# Antibody Fv mutations against a phage tail terminator protein

Target, phage tail terminator protein: MEINNAIRKQVVADLKAGLVDETGESIIATFFNGNPRYIAVPEFEAEENDTDIPAISVSLSEGQCVEEDFEEITWRSDLTIRIYLVADNNTEQELDALGEEVRKIITKHYTANGLLGLCNRQSFGYGQDEEQPWGTLDLVFTIEYTEEV

Starting Fv, with heavy (HC) and light (LC) chains each numbered sequentially: VH: DVQLQESGPSLVKPSQTLSLTCSVTGDSVTRDYWSWIRKFPGNRLEYMGYVSSKGKTLYNPSLKSRISITRDTSKNQYYLDLNSVTTEDTATYYCANLLRTYWGQGTLVTVSA VL: DIVLTQSPATLSVTPGNSVSLSCRASQSIKNQLHWYQQKSHESPRLLIKYGALLRSGIPSRFRGRGRGTRFRLSINSVETEDFGMYFCQQNKKRLYTFGGGTKLEIK

Predicted structure:
Amino acid sequence: MEINNAIRKQVVADLKAGLVDETGESIIATFFNGNPRYIAVPEFEAEENDTDIPAISVSLSEGQCVEEDFEEITWRSDLTIRIYLVADNNTEQELDALGEEVRKIITKHYTANGLLGLCNRQSFGYGQDEEQPWGTLDLVFTIEYTEEV
Amino acid sequence: DVQLQESGPSLVKPSQTLSLTCSVTGDSVTRDYWSWIRKFPGNRLEYMGYVSSKGKTLYNPSLKSRISITRDTSKNQYYLDLNSVTTEDTATYYCANLLRTYWGQGTLVTVSA
Amino acid sequence: DIVLTQSPATLSVTPGNSVSLSCRASQSIKNQLHWYQQKSHESPRLLIKYGALLRSGIPSRFRGRGRGTRFRLSINSVETEDFGMYFCQQNKKRLYTFGGGTKLEIK
Repeated sequence: MEINNAIRKQVVADLKAGLVDETGESIIATFFNGNPRYIAVPEFEAEENDTDIPAISVSLSEGQCVEEDFEEITWRSDLTIRIYLVADNNTEQELDALGEEVRKIITKHYTANGLLGLCNRQSFGYGQDEEQPWGTLDLVFTIEYTEEV
Repeated sequence: DVQLQESGPSLVKPSQTLSLTCSVTGDSVTRDYWSWIRKFPGNRLEYMGYVSSKGKTLYNPSLKSRISITRDTSKNQYYLDLNSVTTEDTATYYCANLLRTYWGQGTLVTVSA
Repeated sequence: DIVLTQSPATLSVTPGNSVSLSCRASQSIKNQLHWYQQKSHESPRLLIKYGALLRSGIPSRFRGRGRGTRFRLSINSVETEDFGMYFCQQNKKRLYTFGGGTKLEIK
């Protein structure tokens, strides 16, 4: 859906602009538009180690039509912002610090440059998988938006 | 939480083999990469090498003929053997997982007649 | 191999003043540079990872910046506990390397 892609693109752009160091350089290595199938982690068998970490993915799910007429349809969806860090003894605290910075950008007044009519905090969740080298924090928002038919 | 602990002799004579053990708790040596790093008296750090999750090794070329890093998965330990040591091998030796930023406390090994 | 060059080798500072330490890589390492502090008789303590991410539990007077080949560690209002060695470390290439270190000492 074109509207969903536009929303994800705008959220990524806004996160890129806001998650910066004191010189304006991004502190996030990789942003994903949608859920990635693969996240690059160091492979010590390789000559050169590229990594996507720290990473953020932006995804939409659970879309429901809440209103429709001949001219417009209004959707309600879950916007998930997932933060990825390398797992270590401090991962949850460091995920919390980045999560707080994301929440300063994606507030209850956030509109994604006028694309959203609603953005409310819904839930959060930590991902911990003993077989993965990274930990995650999901920040989930209920969003509403309207597109022309 | 993950902890790494070095153990072994604090004094080794020249020409002997320096042998150290790293005991790992809270994680498995069958995962990631497990490294040895040393710090010389002049505060210079040298990365010595690692053993990988698949048991493969990478060694610093300056040490390649003298170094061996191995592991024992049943004891959750990995080891450093450095052959034919000289007084220039006097250093504090650390075991580490640099990807996950785990470090041992370090053990000083002095090479002296 | 990637060579990390730290400057200055020694930096003398009066507590309360601010300092900036430099690390230069011989080739681009993107954001894969990390900063460690090491005090006498201690293991290295991670301060900053991936150029700018402050390690949990590290005071906010420590800040990292840079990417590519030029990186800096800043310490605002140095405290007496901050004196010691500072190292940069890269994990872009398989054989990881450390910078030569900067000794931060009381003036």

All structures and mutation effects described here are computed predictions, not measurements.

## Round 1: HC R31Y and HC Y33F

The HC R31Y/Y33F variant, modelled with the target, seemingly binds no differently from the starting design. In CDR-H1, position 31 makes no steady contact either way, while F33 loses the tyrosine's hydrogen bonds to the backbone of target F44 and E45. The contacts do not explain why this costs so little. The starting design remains the running best.

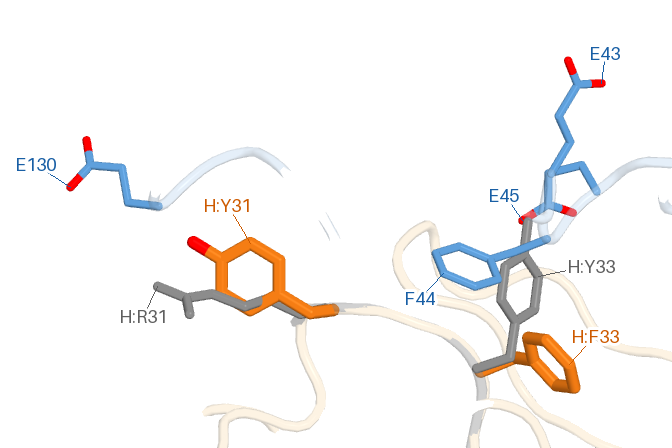
HC Y33F and R31Y with target E43, F44, E45 and E130; old side chains are gray, new ones orange and target residues blue. Throughout, dashed lines are the polar contacts of just the one model drawn; the text follows the consensus of the predictions, so the two can differ.

## Round 2: HC Y33M and LC S56P

After HC Y33M and LC S56P, the predicted interface is plausibly less stable, and neither is kept. No reliable pose emerges. Methionine removes the ring against target F44, and proline in CDR-L2 lacks both the hydroxyl and backbone NH of a serine that bonds to target N90 and E94. Either could be responsible.

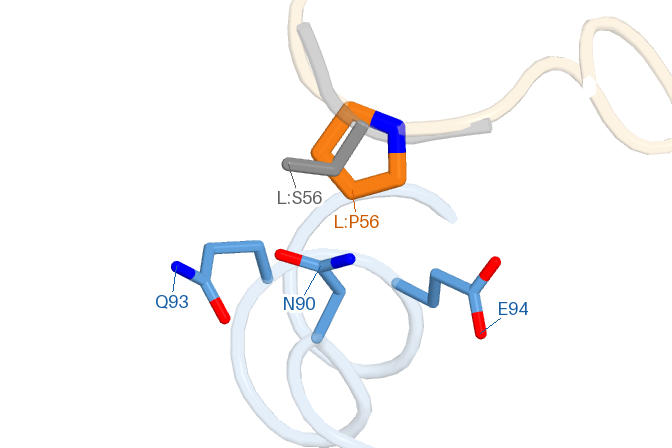
LC S56P with target N90, Q93 and E94.

## Round 3: LC S56K and LC Y96V

Modelled together, LC S56K and Y96V appear to impair binding severely and are discarded. The Fv cannot be placed with confidence. Lysine may be too long for the serine's site beside target N90, while valine in CDR-L3 may fall short of target F44, which the tyrosine reaches.

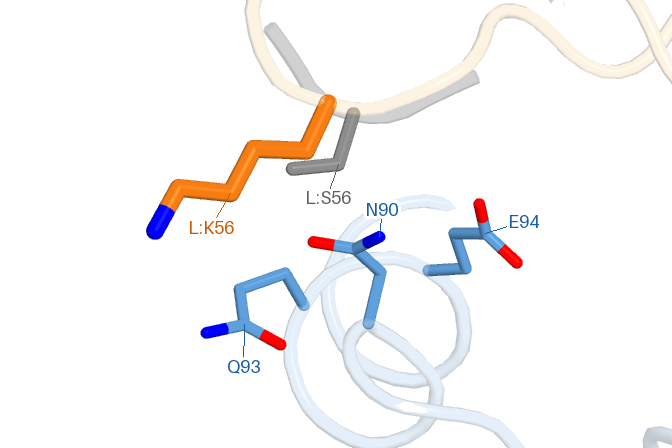
LC S56K with target N90, Q93 and E94.

## Round 4: LC K30Q and LC R55K

LC K30Q with R55K is a probable large impairment to predicted binding, so the running best stands. Originally, LC K30 pairs with target D50, and LC R55 bridges target D88 and E94 while hydrogen bonding to N90. The new pose is uncertain, but glutamine forfeits a charge, and lysine may not span several partners as arginine does.

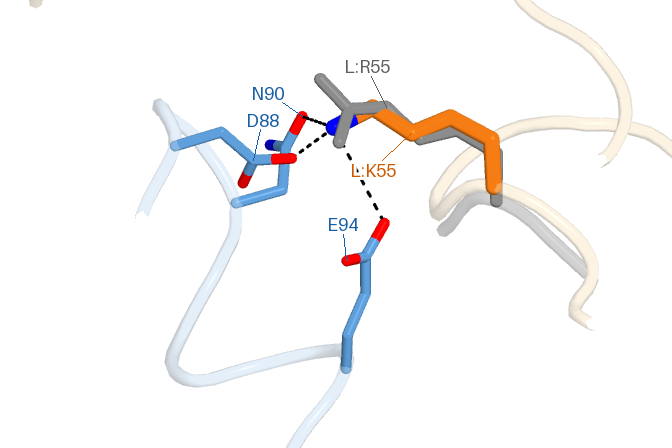
LC R55K with target D88, N90 and E94.

## Round 5: LC R55Q and LC R94Y

In the prediction, LC R55Q and R94Y appear to compromise binding greatly, and both are dropped. No dependable pose results. Glutamine cannot retain the salt bridges to target D88 and E94, and tyrosine replaces an arginine lying along target F44, E45 and E47. Losing two positive charges probably suits this acidic surface poorly.

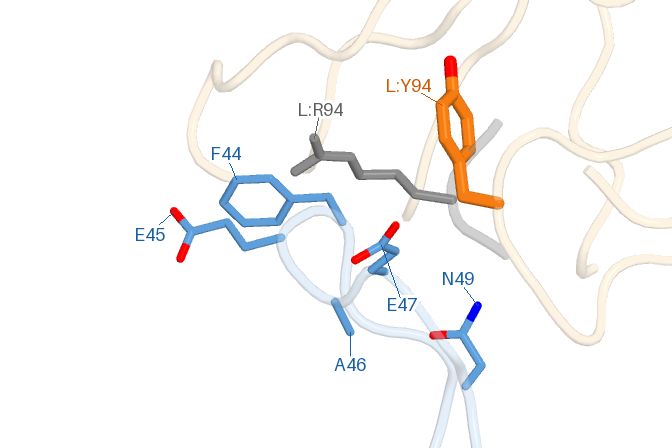
LC R94Y with target F44, E45, A46, E47 and N49.

## Round 6: HC Y50I and LC S56A

For HC Y50I with LC S56A, the computed call is better. In CDR-H2, isoleucine gives up a hydrogen bond to the target F44 backbone but still rests against that residue. LC A56 loses the bond to target N90, keeps its backbone bond to E94, and fits against N90, Q93 and E94. Compact nonpolar packing may outweigh the lost bonds. Both mutations enter the running best.

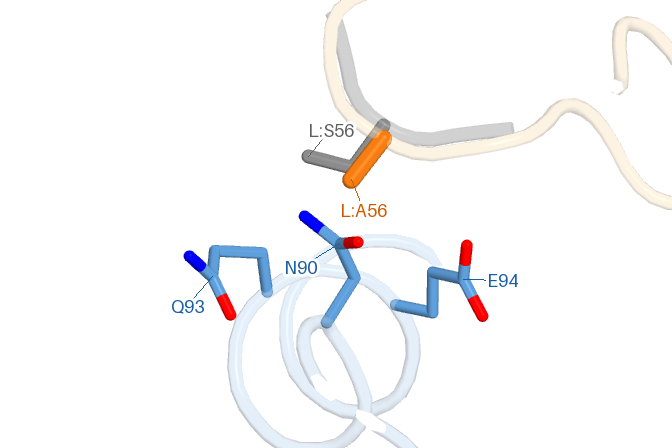
LC S56A with target N90, Q93 and E94.

## Round 7: LC N31Q and LC Y96F

The modelled LC N31Q/Y96F variant is seemingly a stronger binder and becomes the running best. In CDR-L1, N31 only grazes the target, whereas glutamine, one methylene longer, meets target A29 and hydrogen bonds to the backbone of T51 and I53. LC position 96 just brushes target N49 before and after. The added reach is a plausible explanation, though neither mutation is tested alone.

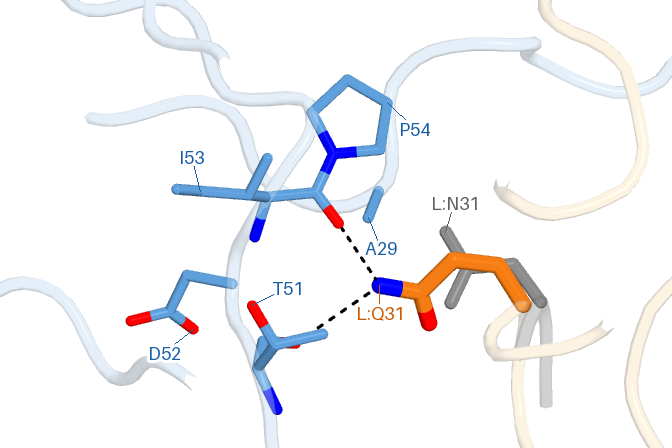
LC N31Q with target A29, T51, D52, I53 and P54.

## Round 8: HC K56I and LC N91L

The computed interface after HC K56I and LC N91L is plausibly more stable, and both are carried forward. LC N91 hardly reaches target N49; leucine makes a backbone hydrogen bond to it and lies against target F44. HC I56 contacts target E45 as the lysine did, now joined by HC Y33 and L58. Together, the mutations may enclose this target loop more fully in nonpolar side chains.

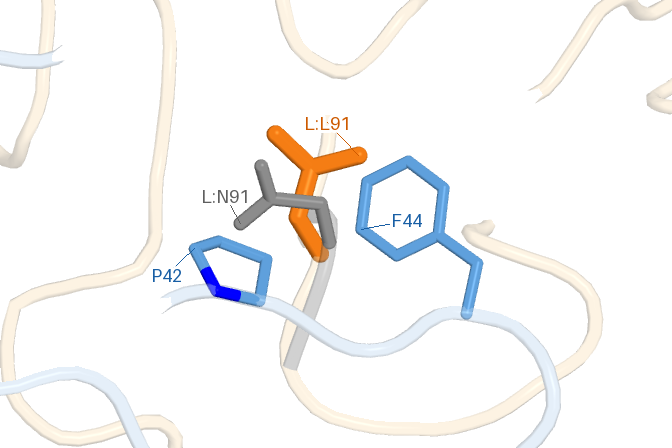
LC N91L with target P42 and F44.

## Round 9: HC Y33K and LC I29V

Here HC Y33K and LC I29V are modelled, and they appear to weaken binding sharply; neither is retained. Lysine stays against target E43 and F44 but loses the E45 contact and the bond to the F44 backbone. LC position 29 has no steady contact in either form. A charge may be poorly tolerated beside the target's phenyl ring, though valine could act indirectly.

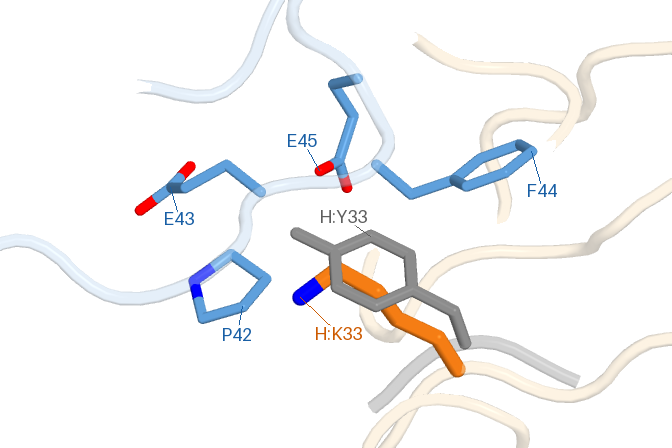
HC Y33K with target P42, E43, F44 and E45.

## Round 10: LC A56S and LC F96Y

LC A56S with F96Y is a probable wash for predicted binding, leaving the running best unchanged. These reversions add hydrogen bonds to target N90 and the F44 backbone, respectively, perhaps only repaying the cost of stripping water from the hydroxyls. This hints that the gains of rounds 6 and 7 owe more to HC Y50I and LC N31Q.

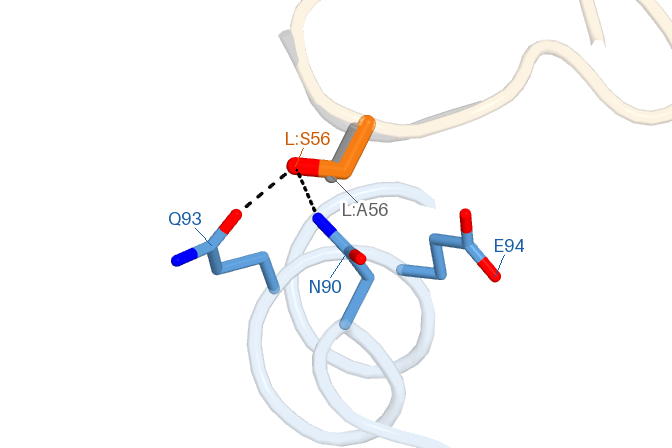
LC A56S with target N90, Q93 and E94.

## Round 11: HC K54T and LC A56V

By prediction, HC K54T and LC A56V appear to compromise binding heavily and are set aside. Threonine turns a marginal contact with target E45 into a hydrogen bond. Valine, however, loses alanine's contact with target N90 and backbone bond to E94, and LC R55 loses its bond to target N90. A branched side chain may crowd this site.

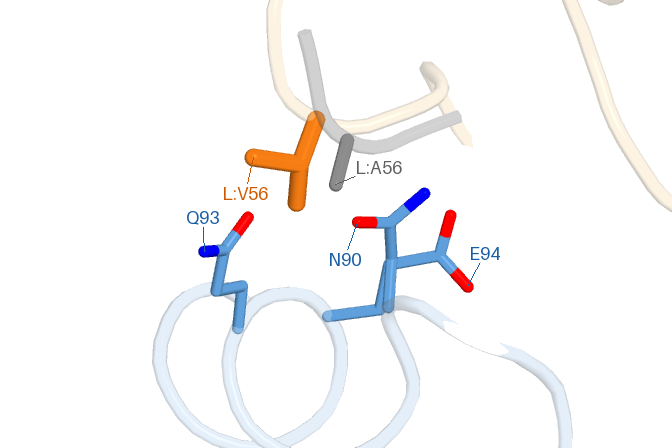
LC A56V with target N90, Q93 and E94.

## Round 12: HC T101H and LC L91Y

For HC T101H with LC L91Y, the predicted call is worse, and the running best holds. HC position 101 only skims target D88 either way. LC Y91 keeps the backbone bond to target N49 but loses leucine's contact with F44, while LC Q31 loses both bonds to the target backbone. Tyrosine may be too bulky here.

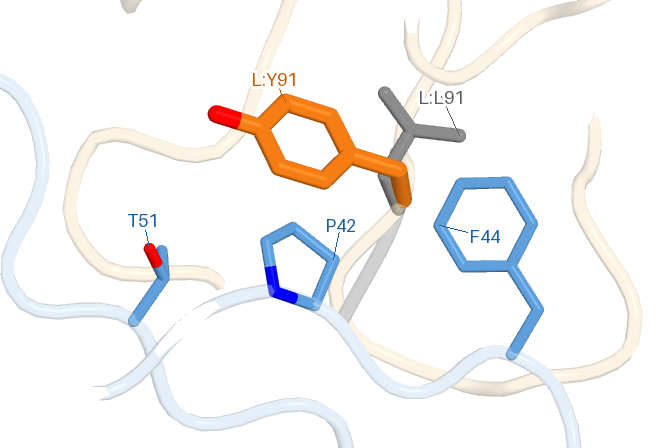
LC L91Y with target P42, F44 and T51.

## Round 13: HC Y33F and HC L58M

The HC Y33F/L58M variant, modelled in complex, is seemingly a weaker binder and is not adopted. Phenylalanine touches target P42 and F44 but lacks the bond to the F44 backbone, and methionine shifts from target E45 to F44. Both positions thus release target E45. Since HC Y33F is tolerated in round 1, the cost may reflect the methionine or the changed surroundings.

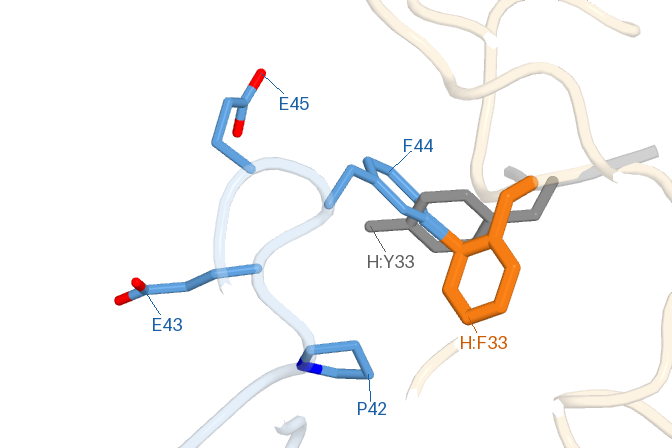
HC Y33F with target P42, E43, F44 and E45.

## Round 14: LC L91S and LC F96Y

With LC L91S and F96Y, the modelled interface is plausibly less stable, so neither is kept. Both positions leave target F44 and retain only a glancing contact with N49. Because LC F96Y is part of a neutral pair in round 10, losing leucine's nonpolar surface is the likelier cause.

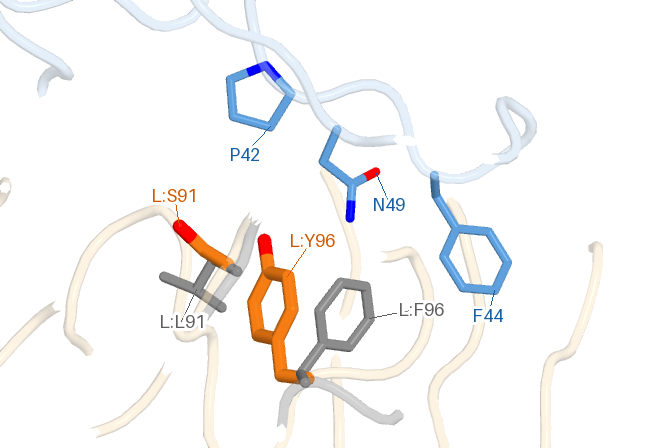
LC L91S and F96Y with target P42, F44 and N49.

## Round 15: HC T101N and LC L54G

HC T101N with LC L54G is a probable impairment to computed binding and is not carried forward. Asparagine loses threonine's faint contact with target D88, while LC position 54 stays at the fringe of target E94. Elsewhere, HC D1 and V2 release target N89, and HC Y102 releases target D88. The effect may be indirect, through altered loop shape or flexibility.

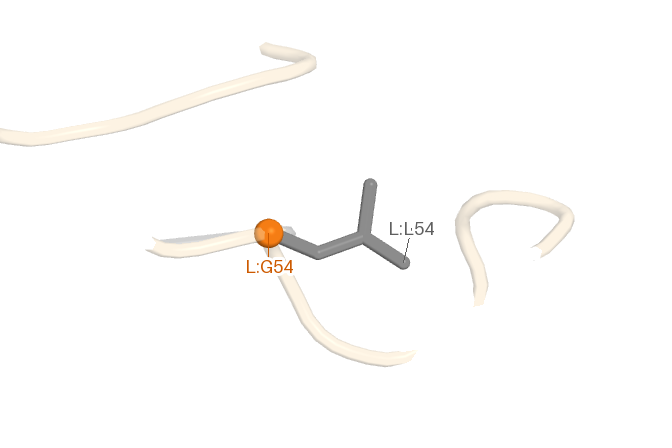
LC L54G, with no target residue near enough to draw.

## The final design and what the target favors

The best design comes from round 8 and carries HC Y50I and K56I with LC N31Q, S56A, N91L and Y96F. It is predicted to bind far better than the start, with moderate confidence in its interface.

Final Fv: VH: DVQLQESGPSLVKPSQTLSLTCSVTGDSVTRDYWSWIRKFPGNRLEYMGIVSSKGITLYNPSLKSRISITRDTSKNQYYLDLNSVTTEDTATYYCANLLRTYWGQGTLVTVSA VL: DIVLTQSPATLSVTPGNSVSLSCRASQSIKQQLHWYQQKSHESPRLLIKYGALLRAGIPSRFRGRGRGTRFRLSINSVETEDFGMYFCQQLKKRLFTFGGGTKLEIK

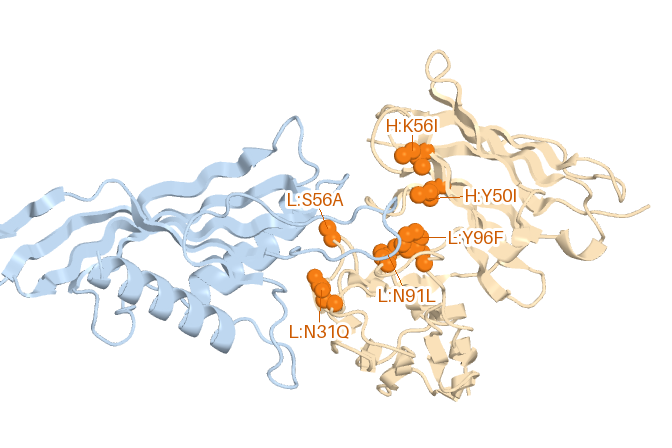
The final complex, with the target pale blue, the Fv pale orange and side chains that differ from the start as orange spheres.

The predictions favor a nonpolar enclosure for target F44, built from HC Y33, I50, L98 and L99 and LC L91 and F96, with HC I56 and L58 alongside target E45. Leucine fares best of the residues tried at LC 91, while LC 96 accepts phenylalanine or tyrosine.

Around this core, they favor positive charges facing the target's acids: LC K49 and R55 for target D88 and E94, and LC K30 and K92 for target D50. HC Y33, LC Q31 and LC R94 supply hydrogen bonds to the target backbone, and LC 56 is best kept small, as alanine or serine.

With the caveat that every mutation is tested in a pair, the predictions disfavor replacing LC R55, lysine or methionine at HC 33, serine or tyrosine at LC 91, and proline, valine or lysine at LC 56. An added hydrogen bond does not by itself ensure better predicted binding.